Scientist: The target is a thioesterase domain-containing protein from Alphaproteobacteria. Its sequence is: MKLGEFTLPISISFGHCDPAAIVFYPNYFRWFDRCFHTFLAERAGGHKAICAQLGAKGIGLIDVKANFPSPAVEGDEMSLVLSIEKWSDKTLTLGYEGKVGDRVVVSGSEIRGLFIQKDGRMRAGEMAPLRALLDPLP

The starting design, a 69-residue minibinder, is: GYIRIRLSNNPDDDEDDEDDEDREVVQFPADGFSDEMARLALRALDLAASEFPKAKSVTATVKPDLDDD

Backbone model:
């Protein structure tokens, strides 16, 4: 069991689907973001509290990718797994896998930065303090 | 900074650039590292998906405009 792994169950409803009756794929990116914010709440008090502690404006998106190997439909129950894949000096890389049963319906990744406002300007912050909150070493 | 969205009908993820006829790329300037950038990227994805509903691979790059000077 990995400390840097988190699972969010998602019930797929009619409103998540497009006219072809499969999930409108931008919703997967909304679910990634929800999964990340839920993970923050579970591990370290949530995005707002973390940003206040670190003096940051947010843990913001830099890059996101997704592939949709199999469609998901209304009534499906998706298990969305977030994994911490990489810590760099100024970025965090997250992996995502969504399954309906054994069927992979989405796989993806996000790269996020810690943005700090200083003198009215945004700068990338160091990840070490965030890592200490989310993925502490033994 | 900018937002760039790449859409492909090829699930093998076409990492090569604009040679792929099945790939669509949308890019526009935007501020980096804001909540507004995330919302803008999602709006851009919604618009792209309405035009290209059969895409099998999607990449969105939100290139930040960092001020280190």
């Amino acid at each position: 069991m990995k400390l840097g792994e988190f699972t969010l169950p998602i019930s797929i409803s009619f409103g998540h689907c497009d006219p072809a009756a499969i999930v409108f794929y931008p919703n997967y990116f909304r679910w990634f973001d929800r999964c990340f914010h839920t993970f923050l709440a579970e591990r370290a008090g949530g995005h707002k509290a973390i940003c206040a502690q670190l003096g940051a404006k947010g843990i913001g998106l830099i890059d996101v990718k997704a592939n949709f190997p199999s469609p998901a439909v209304e009534g499906d129950e998706m298990s969305l797994v977030l994994s911490i894949e990489k810590w760099s000096d100024k970025t965090l890389t997250l992996g995502y896998e969504g399954k309906v049963g054994d069927r992979v319906v989405v796989s993806g990744s996000e790269i996020r930065g810690l943005f700090i406002q200083k003198d009215g300007r945004m700068r990338a912050g160091e990840m070490a303090p965030l890592r200490a909150l989310l993925d502490p070493l033994p | 900074g900018y937002i760039r969205i790449r859409l492909s009908n090829n699930p093998d993820d076409d990492e090569d650039d604009e040679d792929d006829e099945d790939r669509e790329v949308v890019q526009f300037p935007a501020d980096g590292f804001s909540d507004e950038m995330a919302r803008l990227a999602l709006r851009a994805l919604d618009l792209a998906a309405s035009e290209f509903p059969k895409a099998k691979s999607v990449t969105a790059t939100v290139k930040p405009d960092l001020d280190d000077d």

What is the site like?

Colleague: The target offers a strand running from Leu61 to Asn67, beside a largely aromatic patch of Phe24, Tyr25, Pro26 and Phe29. The binder's third strand pairs with that strand, while its helix lies across the patch. All structures and outcomes here are computed predictions, untested by experiment.

Scientist: With the start as the current lead, is binding lost with leucine in place of both Phe33 and Ala49, and glutamate in place of Asp67?

Colleague: Yes, predicted binding declines sharply. In the lead, Phe33 grazes the target's Met122, Ala49 sits against the aromatic patch, and Asp67 forms a salt bridge with the target's Arg121. The variant has no reliable bound structure, and this comparison cannot separate the three substitutions.

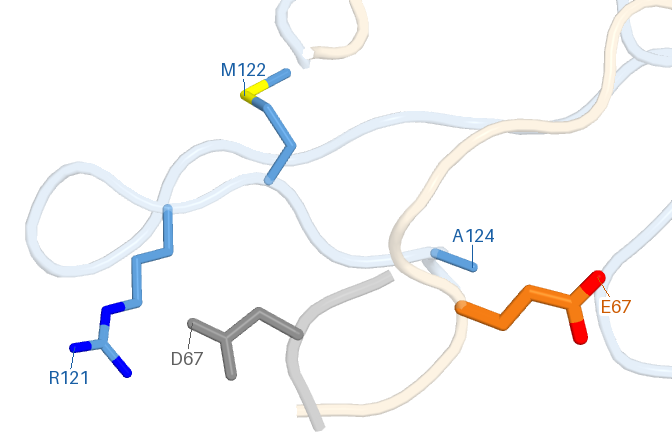
Glutamate (orange) in place of Asp67 (gray), laid onto the earlier design's pose, with target Arg121 and Met122 in blue. In every panel, a dashed line is a polar contact in that particular model; the text counts only contacts that most of the models share.

Scientist: Does alanine in place of Ser34 weaken the interaction?

Colleague: No, the modelled interaction is essentially unaffected. This helix serine only brushes the target's Phe115. Alanine rests against the ring, but that small nonpolar contact apparently adds little.

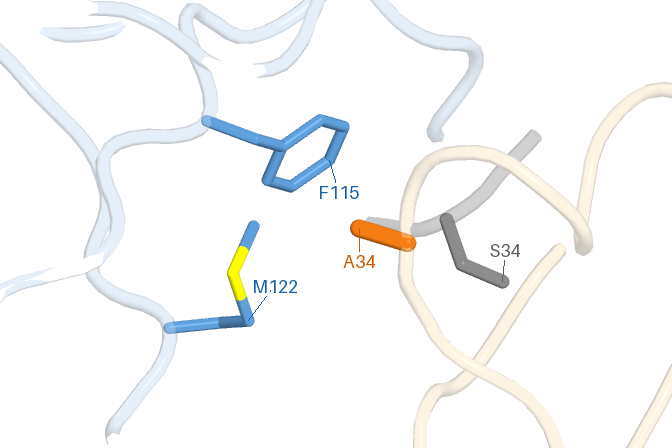
Alanine in place of Ser34, with target Phe115 and Met122.

Scientist: Is a variant with glycine in place of Asp20 and isoleucine in place of both Ala55 and Val62 worth pursuing?

Colleague: No, it is predicted to bind worse, and its placement is uncertain. Asp20, in a loop, has no steady target contact, whereas Ala55 touches the target's Tyr25, and Val62 its Leu61 and Ile62. Larger side chains might crowd either spot, or glycine might loosen the loop.

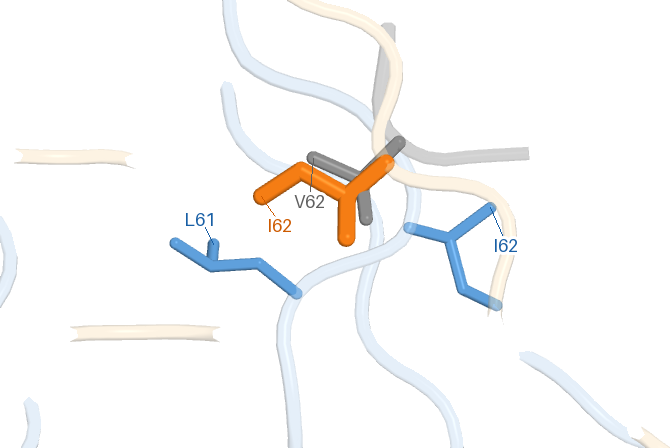
Isoleucine in place of Val62, with target Leu61 and Ile62.

Scientist: Does proline in place of Leu45 outperform the current lead?

Colleague: No, it underperforms badly in the predictions, with no dependable pose. Leu45 reaches from the helix to the target's Pro26 and Phe29. Proline lacks both that reach and a backbone amide hydrogen, so it probably disrupts helix and packing together.

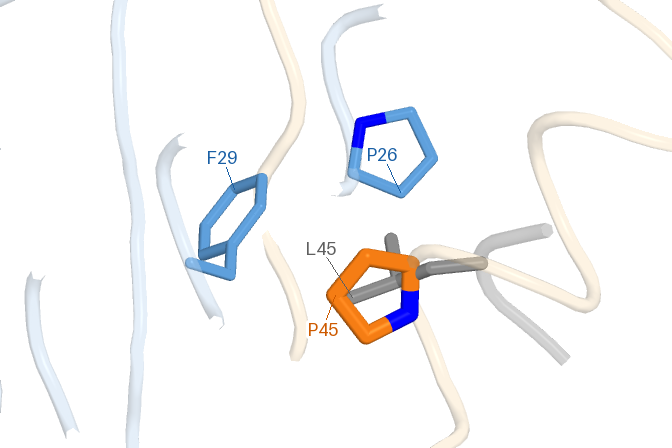
Proline in place of Leu45, with target Pro26 and Phe29.

Scientist: With only leucine in place of Ala49, does the binder hold on more tightly?

Colleague: Seemingly not; its predicted grip loosens greatly, and no convincing complex emerges. Alanine's methyl group nestles among the target's Phe24, Tyr25 and Pro26, where leucine probably cannot fit. This substitution alone could account for the first variant's result.

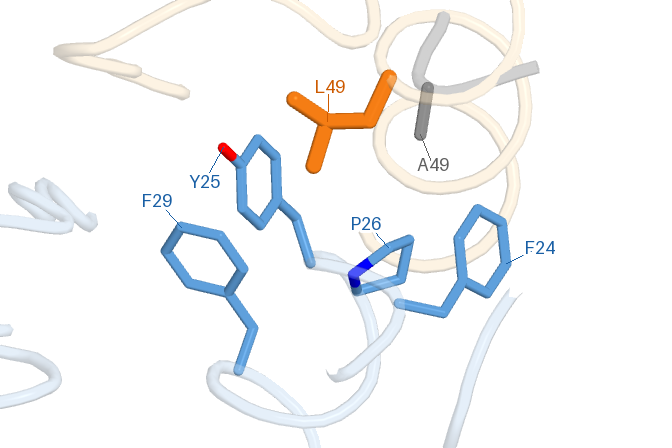
Leucine in place of Ala49, with target Phe24, Tyr25, Pro26 and Phe29.

Scientist: Is binding lost with threonine in place of Asp35, leucine in place of Ala49 and arginine in place of Thr59?

Colleague: Yes, computed binding falls steeply, leaving the pose unresolved. Asp35 has no lasting target contact, and Thr59 lies against the target's Lys65. Since leucine at 49 is damaging by itself, we learn little about the other two.

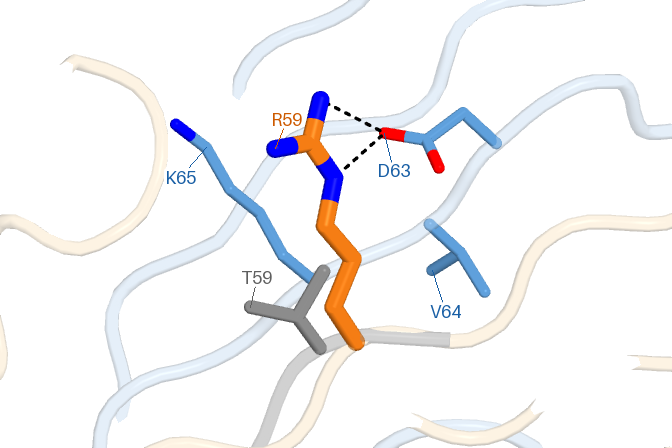
Arginine in place of Thr59, with target Asp63, Val64 and Lys65.

Scientist: Does the interaction weaken with isoleucine in place of Phe33, asparagine in place of Pro53 and methionine in place of Val62?

Colleague: Yes, it is predicted to weaken greatly. The loop residues Phe33 and Pro53 only skim the target's Met122 and Tyr25, respectively, while Val62 belongs to the paired strand. Losing valine's strand preference or proline's rigidity might matter, but without a trustworthy structure the cause stays open.

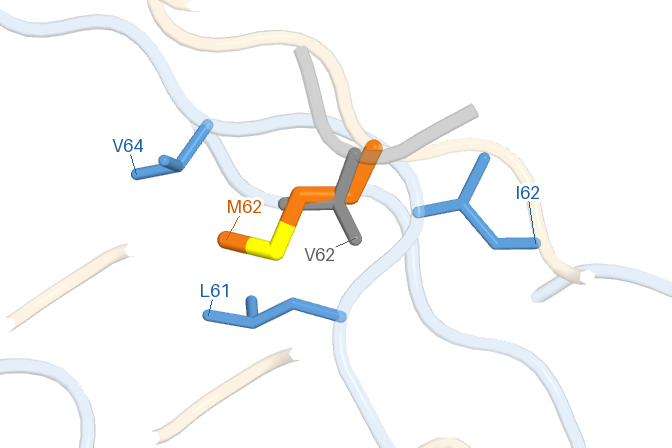
Methionine in place of Val62, with target Leu61, Ile62 and Val64.

Scientist: Is lysine in place of Ser34 worth pursuing?

Colleague: Not for binding; the prediction is about unchanged. Serine's faint touch on the target's Phe115 disappears and lysine finds no steady partner, so little seems lost or gained.

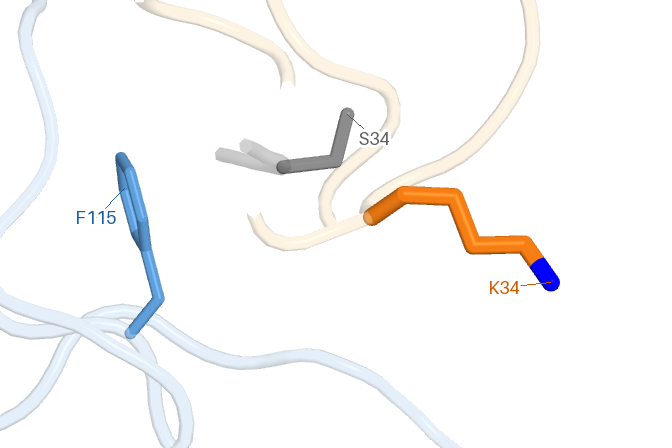
Lysine in place of Ser34, with target Phe115.

Scientist: Does isoleucine in place of Ala60 outperform the current lead?

Colleague: Yes, by a wide predicted margin, and it becomes the current lead. Alanine offers only a backbone hydrogen bond to the target's Val64. Isoleucine keeps it and packs against the target's Phe29 and Val64, probably filling a hydrophobic gap with a branched side chain that suits a strand. That apparently outweighs losing the contacts of binder Leu42 with target Arg30, and binder Thr61 with target Asp63.

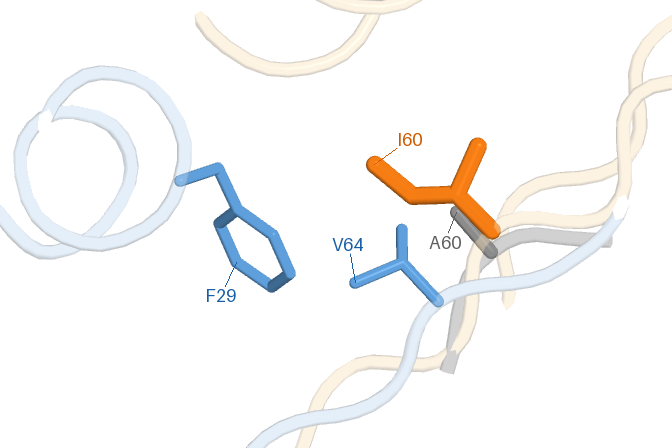
Isoleucine in place of Ala60, with target Phe29 and Val64.

Scientist: Does methionine in place of Leu45 give a tighter hold?

Colleague: Seemingly not; the modelled grip is far looser. Methionine keeps leucine's contacts with the target's Pro26 and Phe29 and adds Tyr25, while binder Leu42 gains packing against target Phe29 and Arg30. The contacts don't explain the decline, though ordering a more flexible side chain may carry a cost.

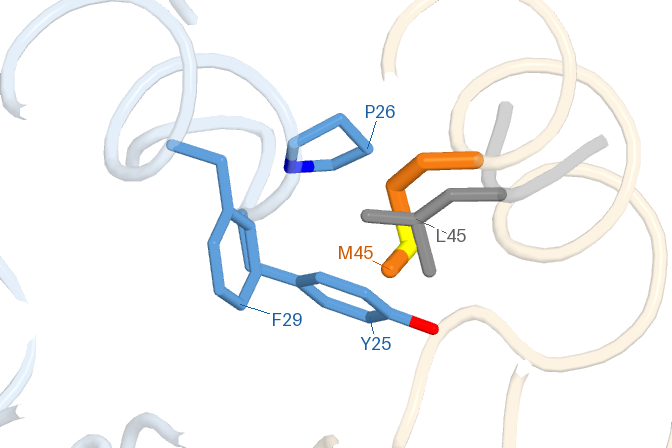
Methionine in place of Leu45, with target Tyr25, Pro26 and Phe29.

Scientist: Is binding lost with aspartate in place of Ser34?

Colleague: No, predicted binding is preserved. Serine just grazes the target's Gly60 and Phe115, and aspartate makes no stable contact. Either charge seems tolerated here, perhaps by staying in solvent.

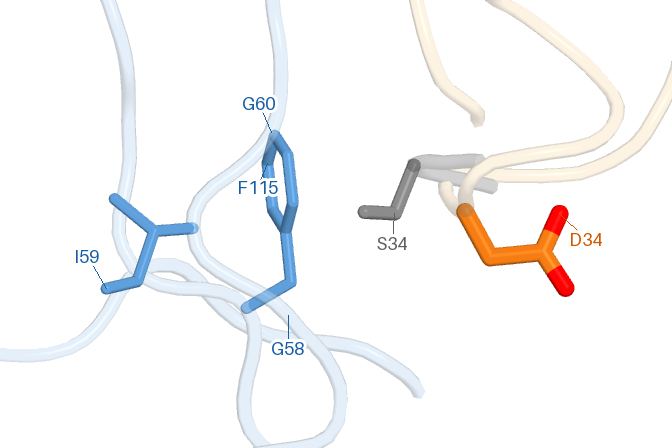
Aspartate in place of Ser34, with target Gly60 and Phe115.

Scientist: Does glutamine in place of Ser34 weaken the interaction?

Colleague: No, the computed interaction tightens, making this the current lead. Glutamine settles against the target's Gly60 and Phe115 and hydrogen-bonds to its Leu61 backbone, which serine is presumably too short to reach. Binder Thr61 also regains its hydrogen bond to target Asp63, although binder Val62 loses its packing against target Leu61 and Ile62.

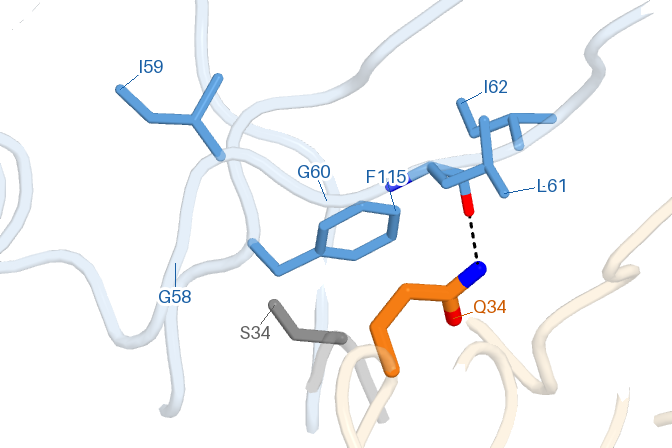
Glutamine in place of Ser34, with target Gly60, Leu61 and Phe115.

Scientist: Is lysine in place of Leu45 worth pursuing?

Colleague: No, it is expected to bind far worse, and it cannot be placed with confidence. Leucine covers the target's nonpolar Pro26 and Phe29, where burying a charge would probably be costly.

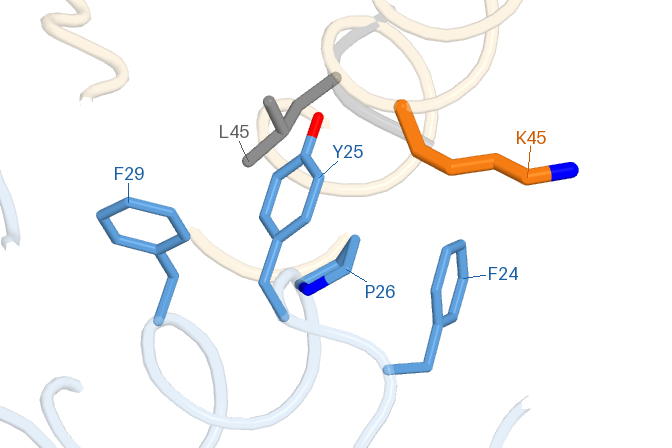
Lysine in place of Leu45, with target Phe24, Tyr25, Pro26 and Phe29.

Scientist: Does isoleucine in place of Ala49 outperform the current lead?

Colleague: No, its predicted binding falls far short, with no settled pose. Like leucine, isoleucine is hydrophobic but seems too bulky for alanine's niche against the target's Phe24, Tyr25 and Pro26.

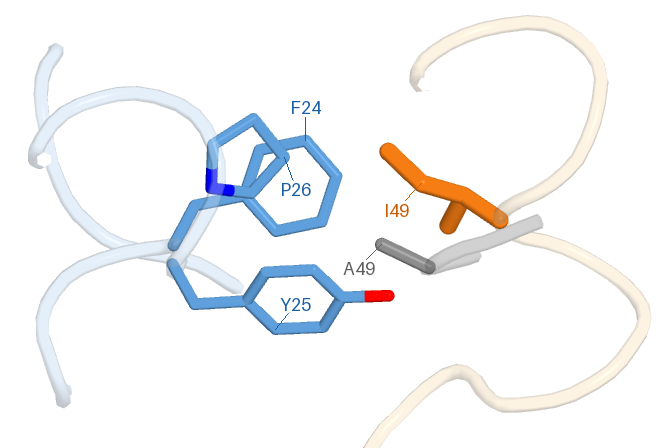
Isoleucine in place of Ala49, with target Phe24, Tyr25 and Pro26.

Scientist: Does the variant with leucine in place of Lys56 hold on more tightly?

Colleague: Seemingly not; its computed grip stays similar. Both residues hydrogen-bond to the target's Phe68 through the strand backbone, so the side chain probably matters little. Elsewhere, binder Gln34 gains contact with target Met122, while binder Ala38 and Pro64 lose touch with target Leu61 and Phe115, respectively. The lead keeps lysine.

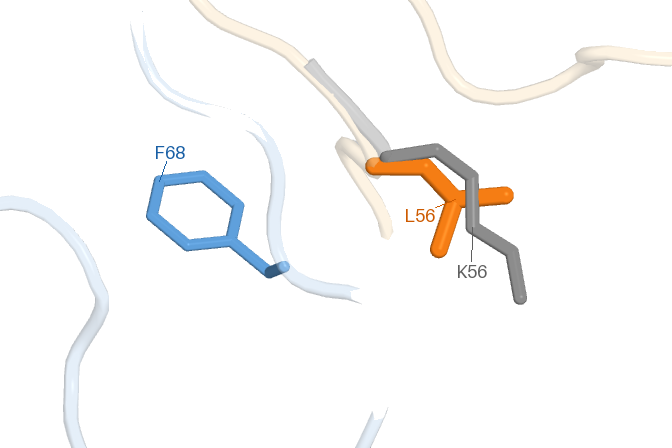
Leucine in place of Lys56, with target Phe68.

Scientist: Is binding lost with glutamate in place of Ala55?

Colleague: Yes, modelled binding declines sharply. Glutamate still touches the target's Tyr25, as alanine does, but binder Leu7 loses contact with that ring. A longer, charged side chain in this loop may disturb the nonpolar packing around the tyrosine.

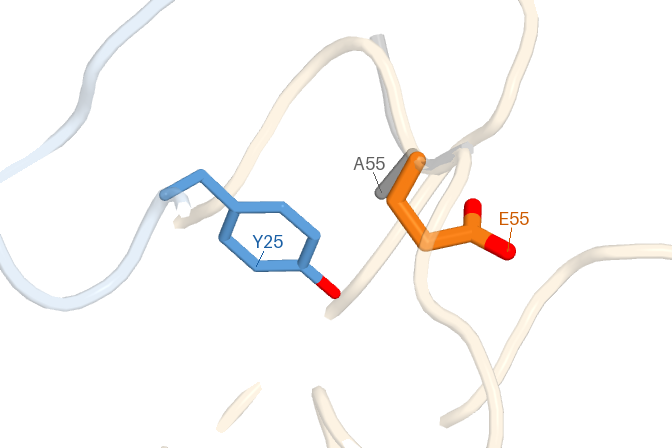
Glutamate in place of Ala55, with target Tyr25.

Scientist: Does lysine in place of Val58 weaken the interaction?

Colleague: Yes, severely in the predictions, which give no reliable complex. Valine meets the target's Tyr25, Phe29 and Phe68 while its backbone pairs with target Ala66. Lysine would probably put an unpartnered charge into that hydrophobic cluster.

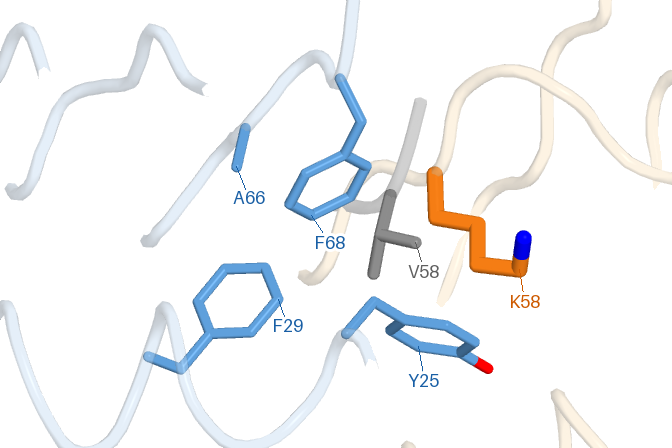
Lysine in place of Val58, with target Tyr25, Phe29, Ala66 and Phe68.

Scientist: Is it worth pursuing tyrosine in place of Ser50, isoleucine in place of Phe52 and tryptophan in place of Val58?

Colleague: No, predicted binding is far worse, and the arrangement is uncertain. Ser50 skims the target's Phe24, and the backbone of Phe52 hydrogen-bonds to target Tyr25. Tryptophan may overfill valine's space among the aromatic rings, but no substitution here is isolated.

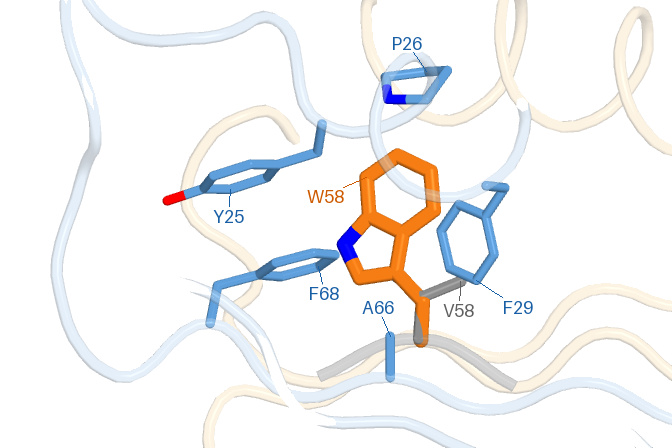
Tryptophan in place of Val58, with target Tyr25, Phe29 and Phe68.

Scientist: Does a variant with proline in place of Gln34, glutamine in place of Ala38 and leucine in place of Ser50 outperform the current lead?

Colleague: Yes, it is predicted to bind better and becomes the current lead. Pro34 gives up glutamine's hydrogen bond but rests on the target's Gly58 and Phe115; proline is often tolerated near the start of a helix. Gln38 keeps alanine's contact with target Leu61 and adds a hydrogen bond to target Asp33. Leu50 lies against target Phe24, which serine hardly reaches, and binder Val62 again meets target Leu61. Any of the three substitutions could contribute.

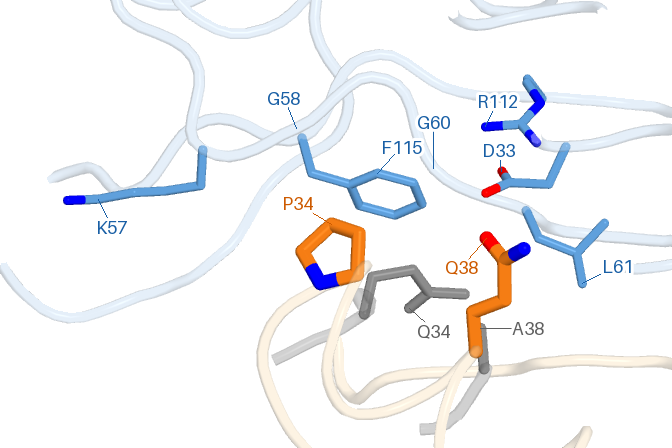
Proline in place of Gln34 and glutamine in place of Ala38, with target Asp33, Gly58, Leu61 and Phe115.

Scientist: Which design is best overall?

Colleague: That one, carrying Pro34, Gln38, Leu50 and Ile60. It has a confidently modelled interface and is predicted to bind far better than the start. Its sequence is: GYIRIRLSNNPDDDEDDEDDEDREVVQFPADGFPDEMQRLALRALDLAALEFPKAKSVTITVKPDLDDD

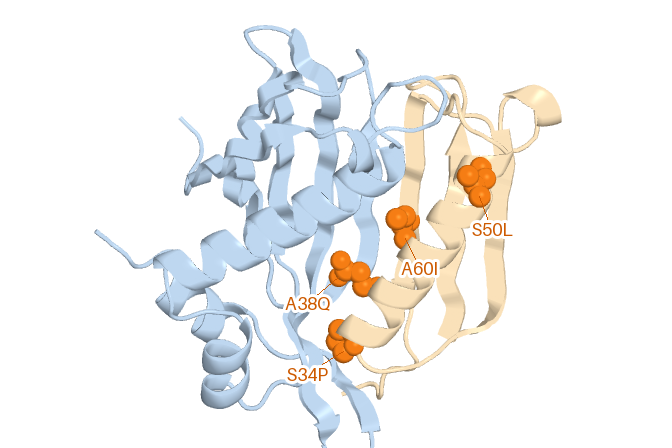
The final complex, with the target pale blue, the binder pale orange and side chains that differ from the start as orange spheres.

Scientist: So what does this target want from a binder?

Colleague: The predictions favor a paired strand along binder positions 56 to 62, with branched hydrophobic side chains, Val58 and Ile60, facing the target's Phe29. Isoleucine at 60 gives the largest single gain. On the helix, they favor leucine at 45 and a small alanine at 49 against the aromatic patch, with the binder's Ala55 and Leu7 beside target Tyr25. The best design also keeps salt bridges from its Asp46 and Asp67 to the target's Arg30 and Arg121, though their value is never isolated.

Binder position 34 is tolerant: glutamine helps alone, and proline does well in combination with Gln38 and Leu50. The predictions argue against bulk at 49, against proline, methionine or lysine at 45, and against charged residues such as glutamate at 55 or lysine at 58.